Variants of a minibinder against an HTH hxlR-type domain-containing protein

Target sequence: MDRGNAFDPDCPTRVVLDRIGDKWTVLVIGALEDGPLRFTEVRTRIGGVAPKVLTQTLRAMERDGLLTRTVHAQVPPRVDYELTALGTSLTAPIAMLTDWAESHLTQILASREGYDAALDAR

Starting binder sequence: PSDFEQPYGLLSPAQRRLVDEASPLYIRVMEDGDDGEEEKEELPQRAQRLLSFIYPDPADAEDFLDIYLLYYEAQR

Structure prediction before any mutation:
């Protein structure tokens, strides 16, 4: 089988979609797009992510084969992250989704404001 | 060989006590908000301050805490 079926609830494709739909996963791929970074460099480039959440995101991505983690067990220790070929293959799809979101941001925000104003008027 | 046990084992007993004090603060850092946003006066900052006596560069302290969290969760 070369393909899954996202509309089959028993198909593991949904696990993959859940991973790549995660905001922090998207931002990590963008941060690592130009080569390996150490943990603190990833966190600084993303901005606003708690260290625990970033660690857990990076572990999940490593488990899925999207990046590799290299620990330099010296004193002081150093941890480097780098996208795999699989992880790199996500950069183009993610760019397409990001471009869509940025192109429609004003429309989406206007819709949300209208919805929220209607709820407040009840 | 564990990525955590090697650097931990190179510490003095006093330094290990600082790590042992800092790690619960780091682990107990909350649900980290709904989307993992960093809090302003945060337990990770307190953990980093404790570790600064061992690793004065905060980047080294953060890398150590990254390794520690993964090791700790693997032991559960």
């Amino acid at each position: 089988m070369d393909r899954g079926n996202a509309f089959d609830p028993d198909c593991p494709t949904r696990v993959v979609l859940d991973r790549i739909g995660d905001k922090w996963t998207v931002l990590v791929i963008g941060a690592l797009e130009d080569g390996p970074l150490r943990f603190t460099e990833v966190r600084t480039r993303i901005g606003g992510v708690a260290p625990k959440v970033l660690t857990q995101t990076l572990r999940a991505m490593e488990r899925d084969g999207l990046l590799t983690r290299t620990v330099h067990a010296q004193v002081p220790p150093r941890v480097d992250y780098e996208l795999t070929a699989l992880g790199t293959s996500l950069t183009a799809p993610i760019a397409m989704l990001t471009d869509w979101a940025e192109s429609h941001l004003t429309q989406i925000l206007a819709s949300r404001e209208g919805y929220d104003a209607a709820l407040d008027a009840r | 060989p564990s990525d955590f046990e090697q650097p931990y084992g190179l510490l003095s007993p006093a330094q290990r006590r600082l790590v042992d004090e800092a790690s619960p603060l780091y682990i107990r850092v909350m649900e980290d908000g709904d989307d993992g946003e960093e809090e302003k006066e945060e337990l990770p900052q307190r953990a980093q301050r404790l570790l600064s006596f061992i690793y004065p560069d905060p980047a080294d302290a953060e890398d150590f805490l990254d390794i520690y969290l993964l090791y700790y969760e693997a032991q559960r």

The target was an HTH hxlR-type domain-containing protein, or possibly one domain of it. The site combined a basic patch (target Arg38, Arg43, Arg59 and Arg69) with nonpolar surface from target Phe39, Pro51, Val71, Val79 and a loop carrying Pro76 and Pro77. The 76-residue binder met it mainly through its acidic helix 4. All structures and effects on binding described here were computed predictions, presumably reasonable guesses but not measurements.

Each variant was compared with the parent sequence, meaning the best design up to that point. Mutations always refer to the binder.

The first variant carried D32G, in a loop where Asp32 grazed target Lys52. According to the structural model, the mutation left binding essentially unaffected, and it was not kept. Gly32 lay at the edge of target Ala50, and binder Gln6 and Asp63 picked up contacts elsewhere. The aspartate had probably contributed little in this pose.

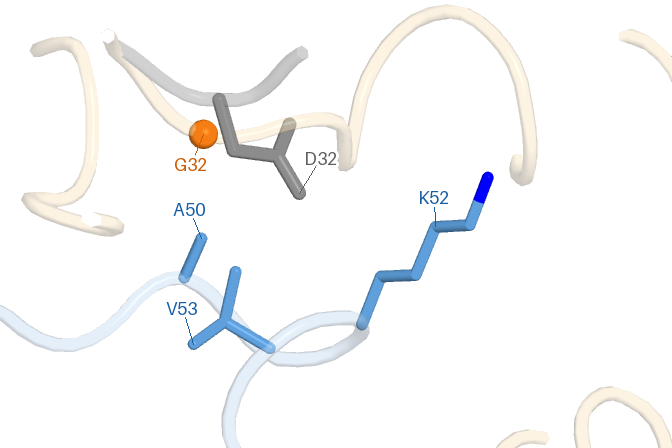
D32G, with the old side chain in gray, the new residue in orange and target Ala50, Lys52 and Val53 in blue. Dashes in these pictures mark polar contacts in a single prediction; a bond that most other predictions lack is treated as absent in the text.

E37N and D66G were made together. Binder Glu37 had formed a salt bridge with target Lys23 and rested against Trp24, while binder Asp66 had touched target Phe39 and hydrogen-bonded to Thr55 and Tyr81. The complex was predicted to form less readily, and both mutations were dropped. The variant could not be placed reliably. A lost salt bridge or a glycine loosening helix 4 could each have been responsible.

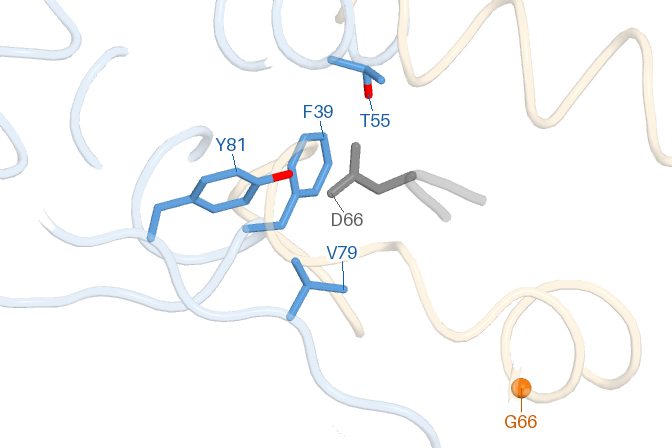
D66G laid onto the parent's pose, near target Phe39, Thr55, Val79 and Tyr81.

The next variant combined D32A, beside target Lys52, with F64H, where the helix 4 phenylalanine had lain against target Pro77. According to the prediction, the pair made the binder worse at holding the target, so the parent sequence stayed. No dependable pose emerged. Since position 32 had tolerated glycine, the more polar ring at 64 seemed the likelier cause, though it was not tested alone.

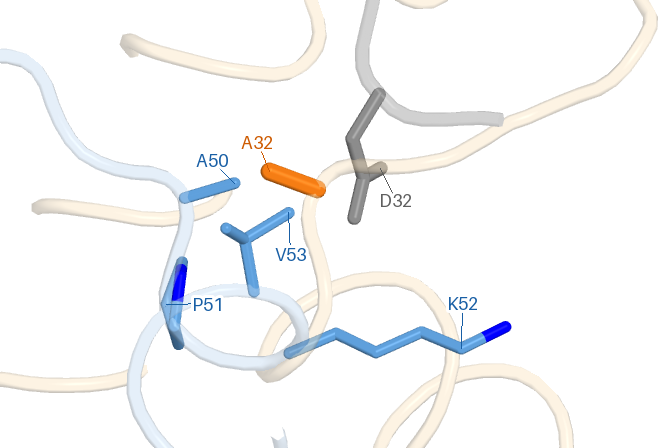
D32A laid onto the parent's pose, near target Ala50, Pro51, Lys52 and Val53.

D35M replaced a loop aspartate whose backbone had hydrogen-bonded to target Trp24. If tested, this variant would be expected to come out level with the parent sequence, and it was not adopted. Met35 found no lasting partner, and binder Glu37 and Glu38 lost their salt bridges to target Lys23 and Arg43. This suggested that those contacts added little.

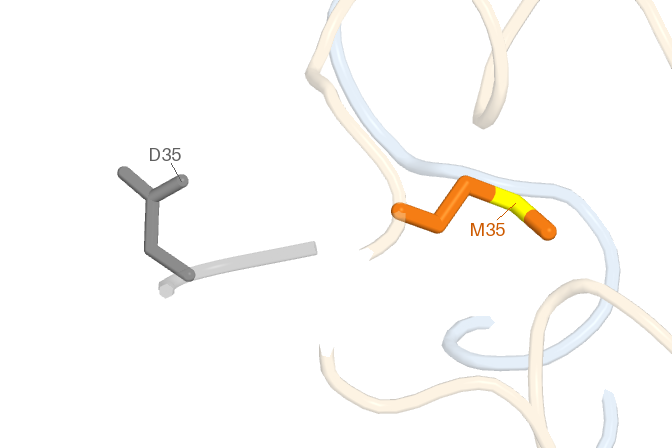
D35M, with the parent binder laid onto the variant's pose.

P7L and E62D came next. In helix 1, binder Pro7 had only brushed target Gln74. In helix 4, binder Glu62 had touched target Phe39, hydrogen-bonded to Thr40 and paired with Arg43. In the structural model, the two mutations greatly increased binding, and this variant became the parent sequence. Leu7 settled against target Pro77, while Asp62 kept the glutamate's interactions and also nestled against target Thr40. Binder Leu10 and Leu65 gained contact with target Gln74 and Pro51, respectively, while binder Phe64 and Ile67 left target Pro77 and binder Tyr26 left target Pro51. Leucine may have covered the proline-rich loop better, and the shorter acid may have fitted more closely, but their contributions could not be separated.

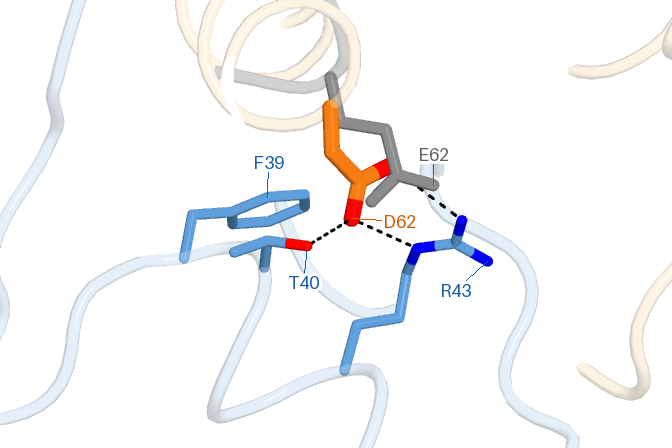
E62D beside target Phe39, Thr40 and Arg43.

L7V shortened the side chain lying on target Pro77, and the accompanying L11E changed a loop leucine with no persistent target contact. Upon these mutations, the modelled complex formed less readily, and neither was kept. Val7 touched target Ala73 instead, Glu11 found no partner, and binder Leu10 lost target Gln74 and Val75. Either the shorter reach of valine or a charge replacing a nonpolar residue might have unsettled helix 1.

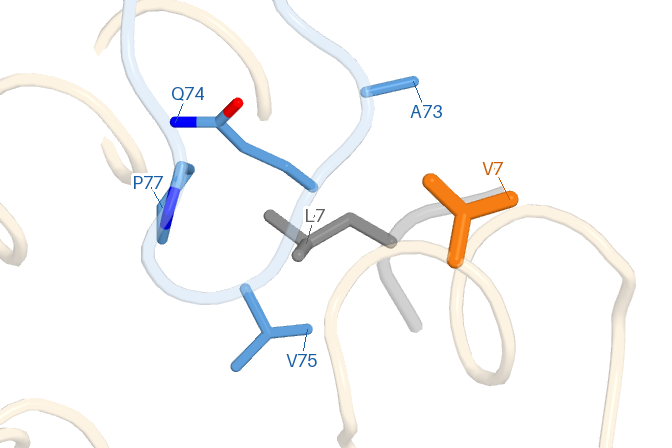
L7V beside target Ala73, Gln74, Val75 and Pro77.

E31A removed a loop glutamate that had made marginal contact with target Lys52. The binder was predicted to be no better or worse at holding the target, and the parent sequence stood. Ala31 made no stable contact, so the charge appeared dispensable here.

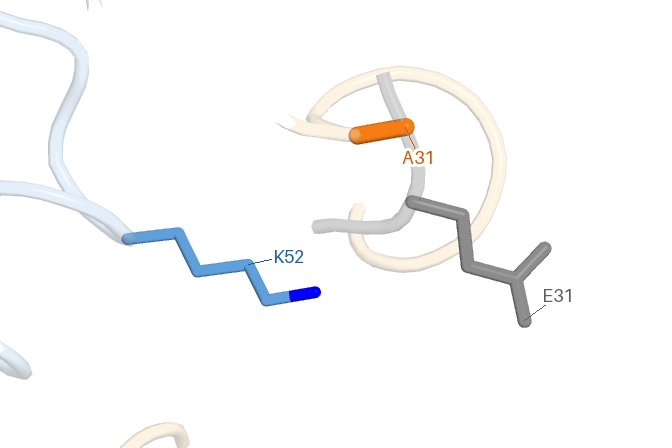
E31A near target Lys52.

D66I replaced the helix 4 aspartate that touched target Phe39 and hydrogen-bonded to Thr55 and Tyr81. The prediction put this variant far behind the parent sequence, and it was discarded. With no reliable pose, the cause could only be inferred: a bulky, beta-branched, nonpolar side chain may have fitted poorly among the polar groups there.

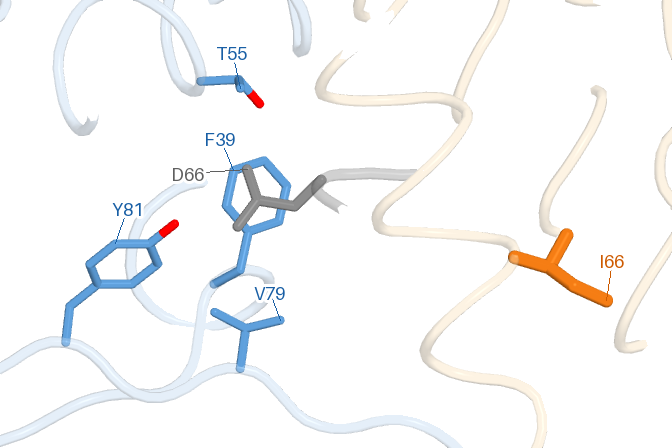
D66I laid onto the parent's pose, near target Phe39, Thr55, Val79 and Tyr81.

L10N was paired with D63L. Binder Leu10 had covered target Gln74 and Val75. Binder Asp63 had formed a salt bridge with target Arg38, leaned on Arg78 and hydrogen-bonded to the backbone of Thr40 and Val79. According to the structural model, the pair sharply decreased binding, and it was dropped. The binder's position became uncertain. Leucine could supply none of the aspartate's polar side-chain interactions, a plausible cause, although L10N may have shared the blame.

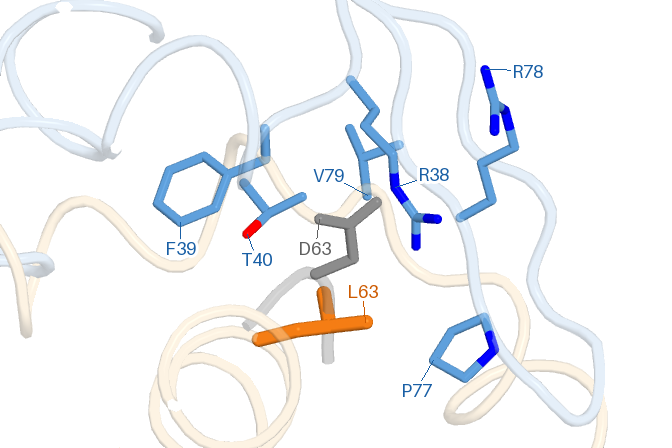
D63L laid onto the parent's pose, near target Arg38, Thr40, Arg78 and Val79.

P44Y changed a helix 3 proline that had no regular contact with the target. Upon this mutation, the complex was predicted to form more readily, and the variant became the parent sequence. Tyr44 lay against target Pro51 and the pose shifted. Binder Asp3 and Leu7 reached target Ala73, binder Met30 reached target Thr55, and binder Leu10 left target Gln74 and Val75. Aromatic rings stack well on proline, which probably helped, and removing a proline may also have steadied helix 3.

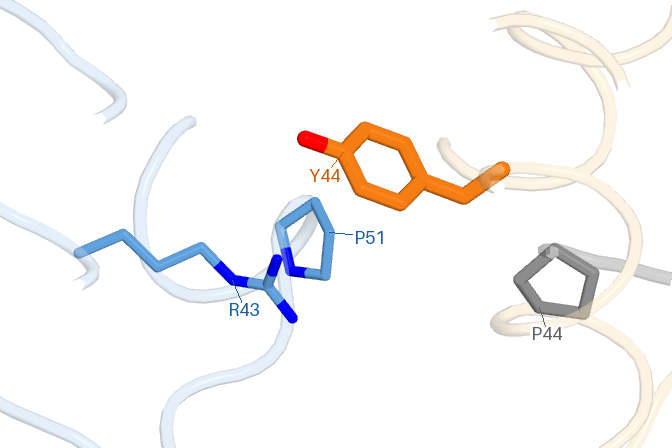
P44Y beside target Arg43 and Pro51.

E31R was then combined with D63L. In the shifted pose, the backbone of binder Glu31 had hydrogen-bonded to target Lys52, and binder Asp63 still engaged target Arg38, Arg78 and Val79. According to the prediction, the binder became much worse at holding the target, and neither mutation was retained. No trustworthy pose was found. Loss of the Asp63 carboxylate was again a suspect, but an arginine near target Lys52 could have added repulsion.

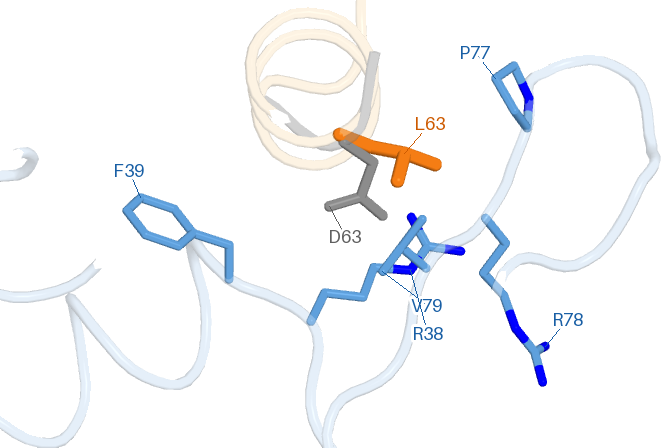
D63L with target Arg38, Phe39, Pro77, Arg78 and Val79.

Y55N altered the loop tyrosine that lay across target Pro76 and Pro77. In a test, this variant would be expected to fall far behind the parent sequence, and it was set aside. Asn55 reached only target Pro76. Binder Asp3 and Leu7 lost target Ala73, and binder Leu10 returned to target Gln74 and Val75. The broad ring seemed necessary to span both prolines and hold the binder's orientation.

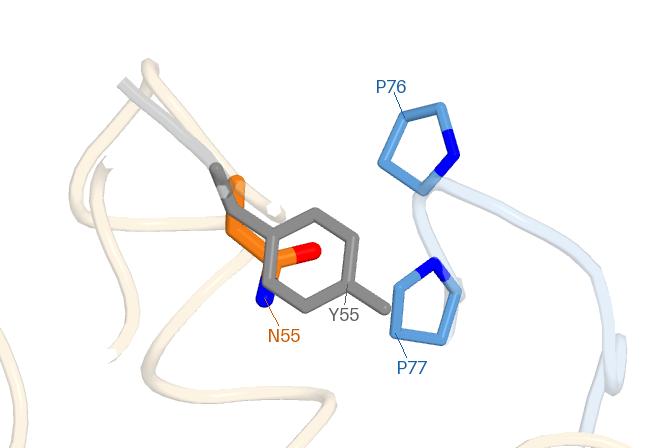
Y55N beside target Pro76 and Pro77.

E31D and D63F changed the same two residues that met target Lys52 and target Arg38, Arg78 and Val79. Modelled binding decreased steeply, and the parent sequence was retained. The variant had no well-defined pose. Because E31D preserved the charge, the likelier explanation was that an aromatic ring could not replace an acid facing an arginine and the target backbone. Position 63 was not mutated alone, however.

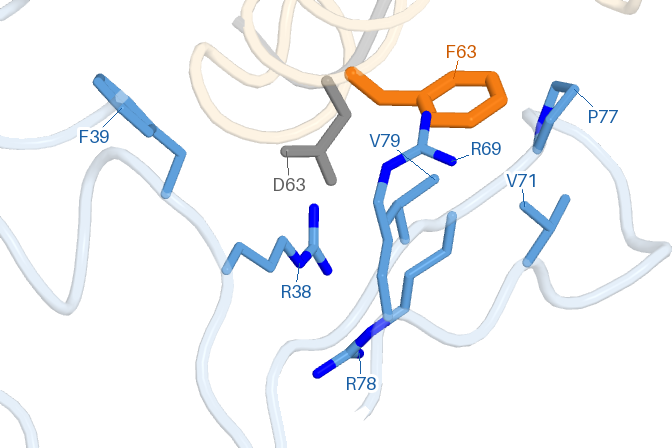
D63F with target Arg38, Phe39, Arg69, Arg78 and Val79.

Q6L replaced a helix 1 glutamine that skimmed target Ala73. The computed complex formed about as readily as before, and the mutation was not carried forward. Leu6 made no sustained contact, so its nonpolar surface apparently went unused.

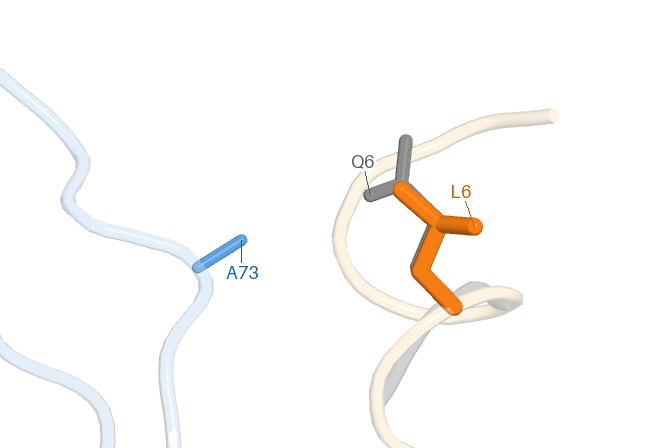
Q6L near target Ala73.

D66S shortened an aspartate that by now formed a salt bridge with target Arg69 and a hydrogen bond with target Tyr81. By the prediction, the binder held the target about equally well, and the parent sequence stayed. Ser66 had no consistent partner, and binder Leu69 lost target Arg59. The aspartate's bonds thus seemed dispensable, which pointed to size or shape as the trouble with isoleucine in the earlier pose.

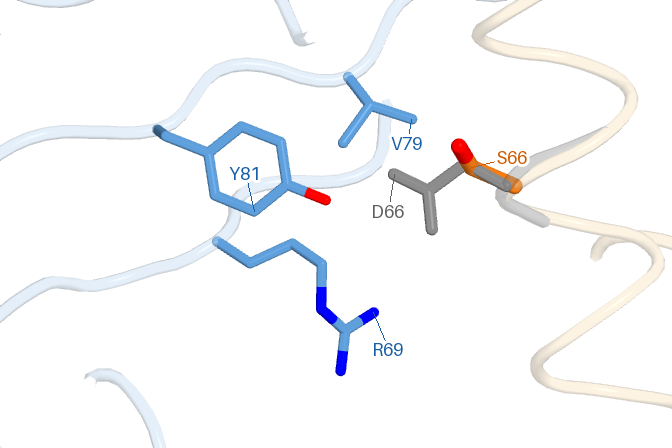
D66S near target Arg69, Val79 and Tyr81.

A59Q lengthened a helix 4 residue that just reached target Arg38 and Thr40. The variant was expected to come out level with the parent sequence and was not kept. Gln59 made fuller contact with both residues, so contacts alone did not explain the lack of gain.

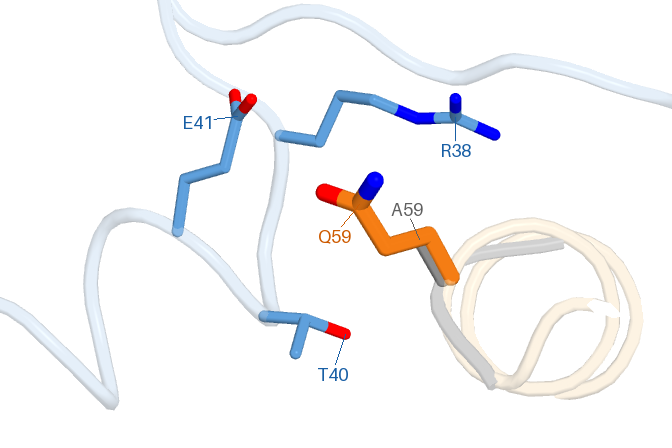
A59Q beside target Arg38, Thr40 and Glu41.

L70D put an acid in place of the helix 4 leucine resting against target Arg69. According to the structural model, it increased binding, and the variant became the parent sequence. Asp70 formed salt bridges with both target Arg59 and Arg69. Elsewhere, binder Ala59 gained contact with target Arg38 and binder Asp3 lost target Val71. A carboxylate presumably suited the space between two arginines better than a hydrocarbon did.

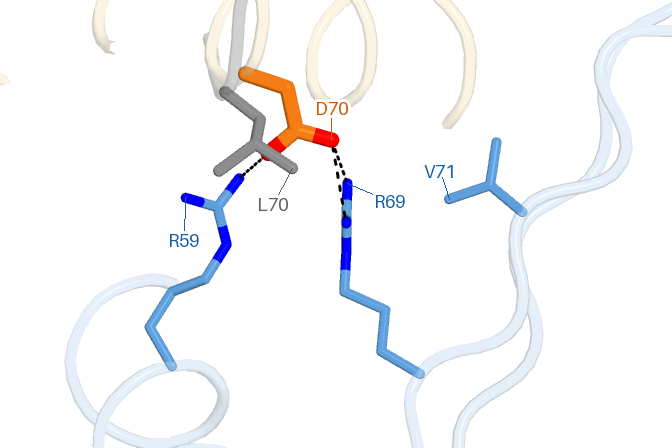
L70D beside target Arg59, Arg69 and Val71.

D66A removed the neighbouring acid, which now paired with target Arg59 and Arg69 and hydrogen-bonded to target Tyr81. The complex was predicted to form about as readily, and Asp66 was retained. Ala66 scarcely reached target Arg69, and binder Asp70 lost its bridge to target Arg59. The lost contacts did not account for the unchanged outcome, but the result agreed with serine in suggesting that a small residue sufficed.

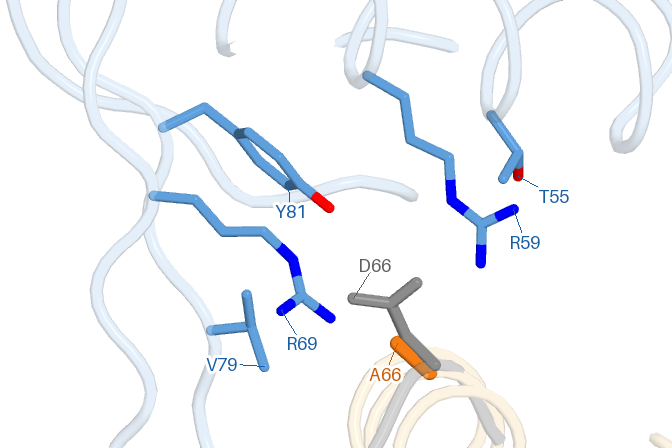
D66A near target Thr55, Arg59, Arg69, Val79 and Tyr81.

The best design overall carried P7L, P44Y, E62D and L70D. It was predicted to bind far better than the starting sequence, and its interface was modelled with confidence.

Final binder sequence: PSDFEQLYGLLSPAQRRLVDEASPLYIRVMEDGDDGEEEKEELYQRAQRLLSFIYPDPADADDFLDIYLDYYEAQR

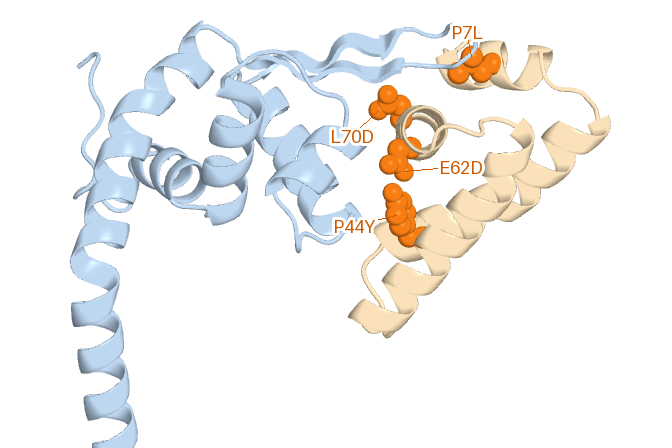
The final complex, with the target in pale blue, the binder in pale orange and the side chains changed by P7L, P44Y, E62D and L70D as orange spheres.

Taken together, the predictions favored an acidic helix 4 facing the target's arginines. Binder Asp63 appeared central, pairing with target Arg38 and hydrogen-bonding to the backbone of target Val79, although the evidence came from double mutants. Binder Asp70 bridged target Arg59 and Arg69, while binder Asp60 and Glu73 added salt bridges that were not probed. Binder Asp62, against target Phe39 and Thr40, was favored jointly with binder Leu7.

Around those charges, the predictions favored aromatic or sizeable nonpolar side chains on the target's prolines: binder Tyr55 across Pro76 and Pro77, binder Tyr44 on Pro51, and binder Leu7 on Pro77. They disfavored shrinking Tyr55 to a small polar residue, variants with a hydrophobic residue at binder position 63, and the combination of L7V and L11E. Binder position 66 accepted aspartate, serine or alanine, whereas isoleucine fared badly and glycine remained suspect. The single mutations tried at binder positions 6, 31, 32, 35 and 59 made little difference to predicted binding.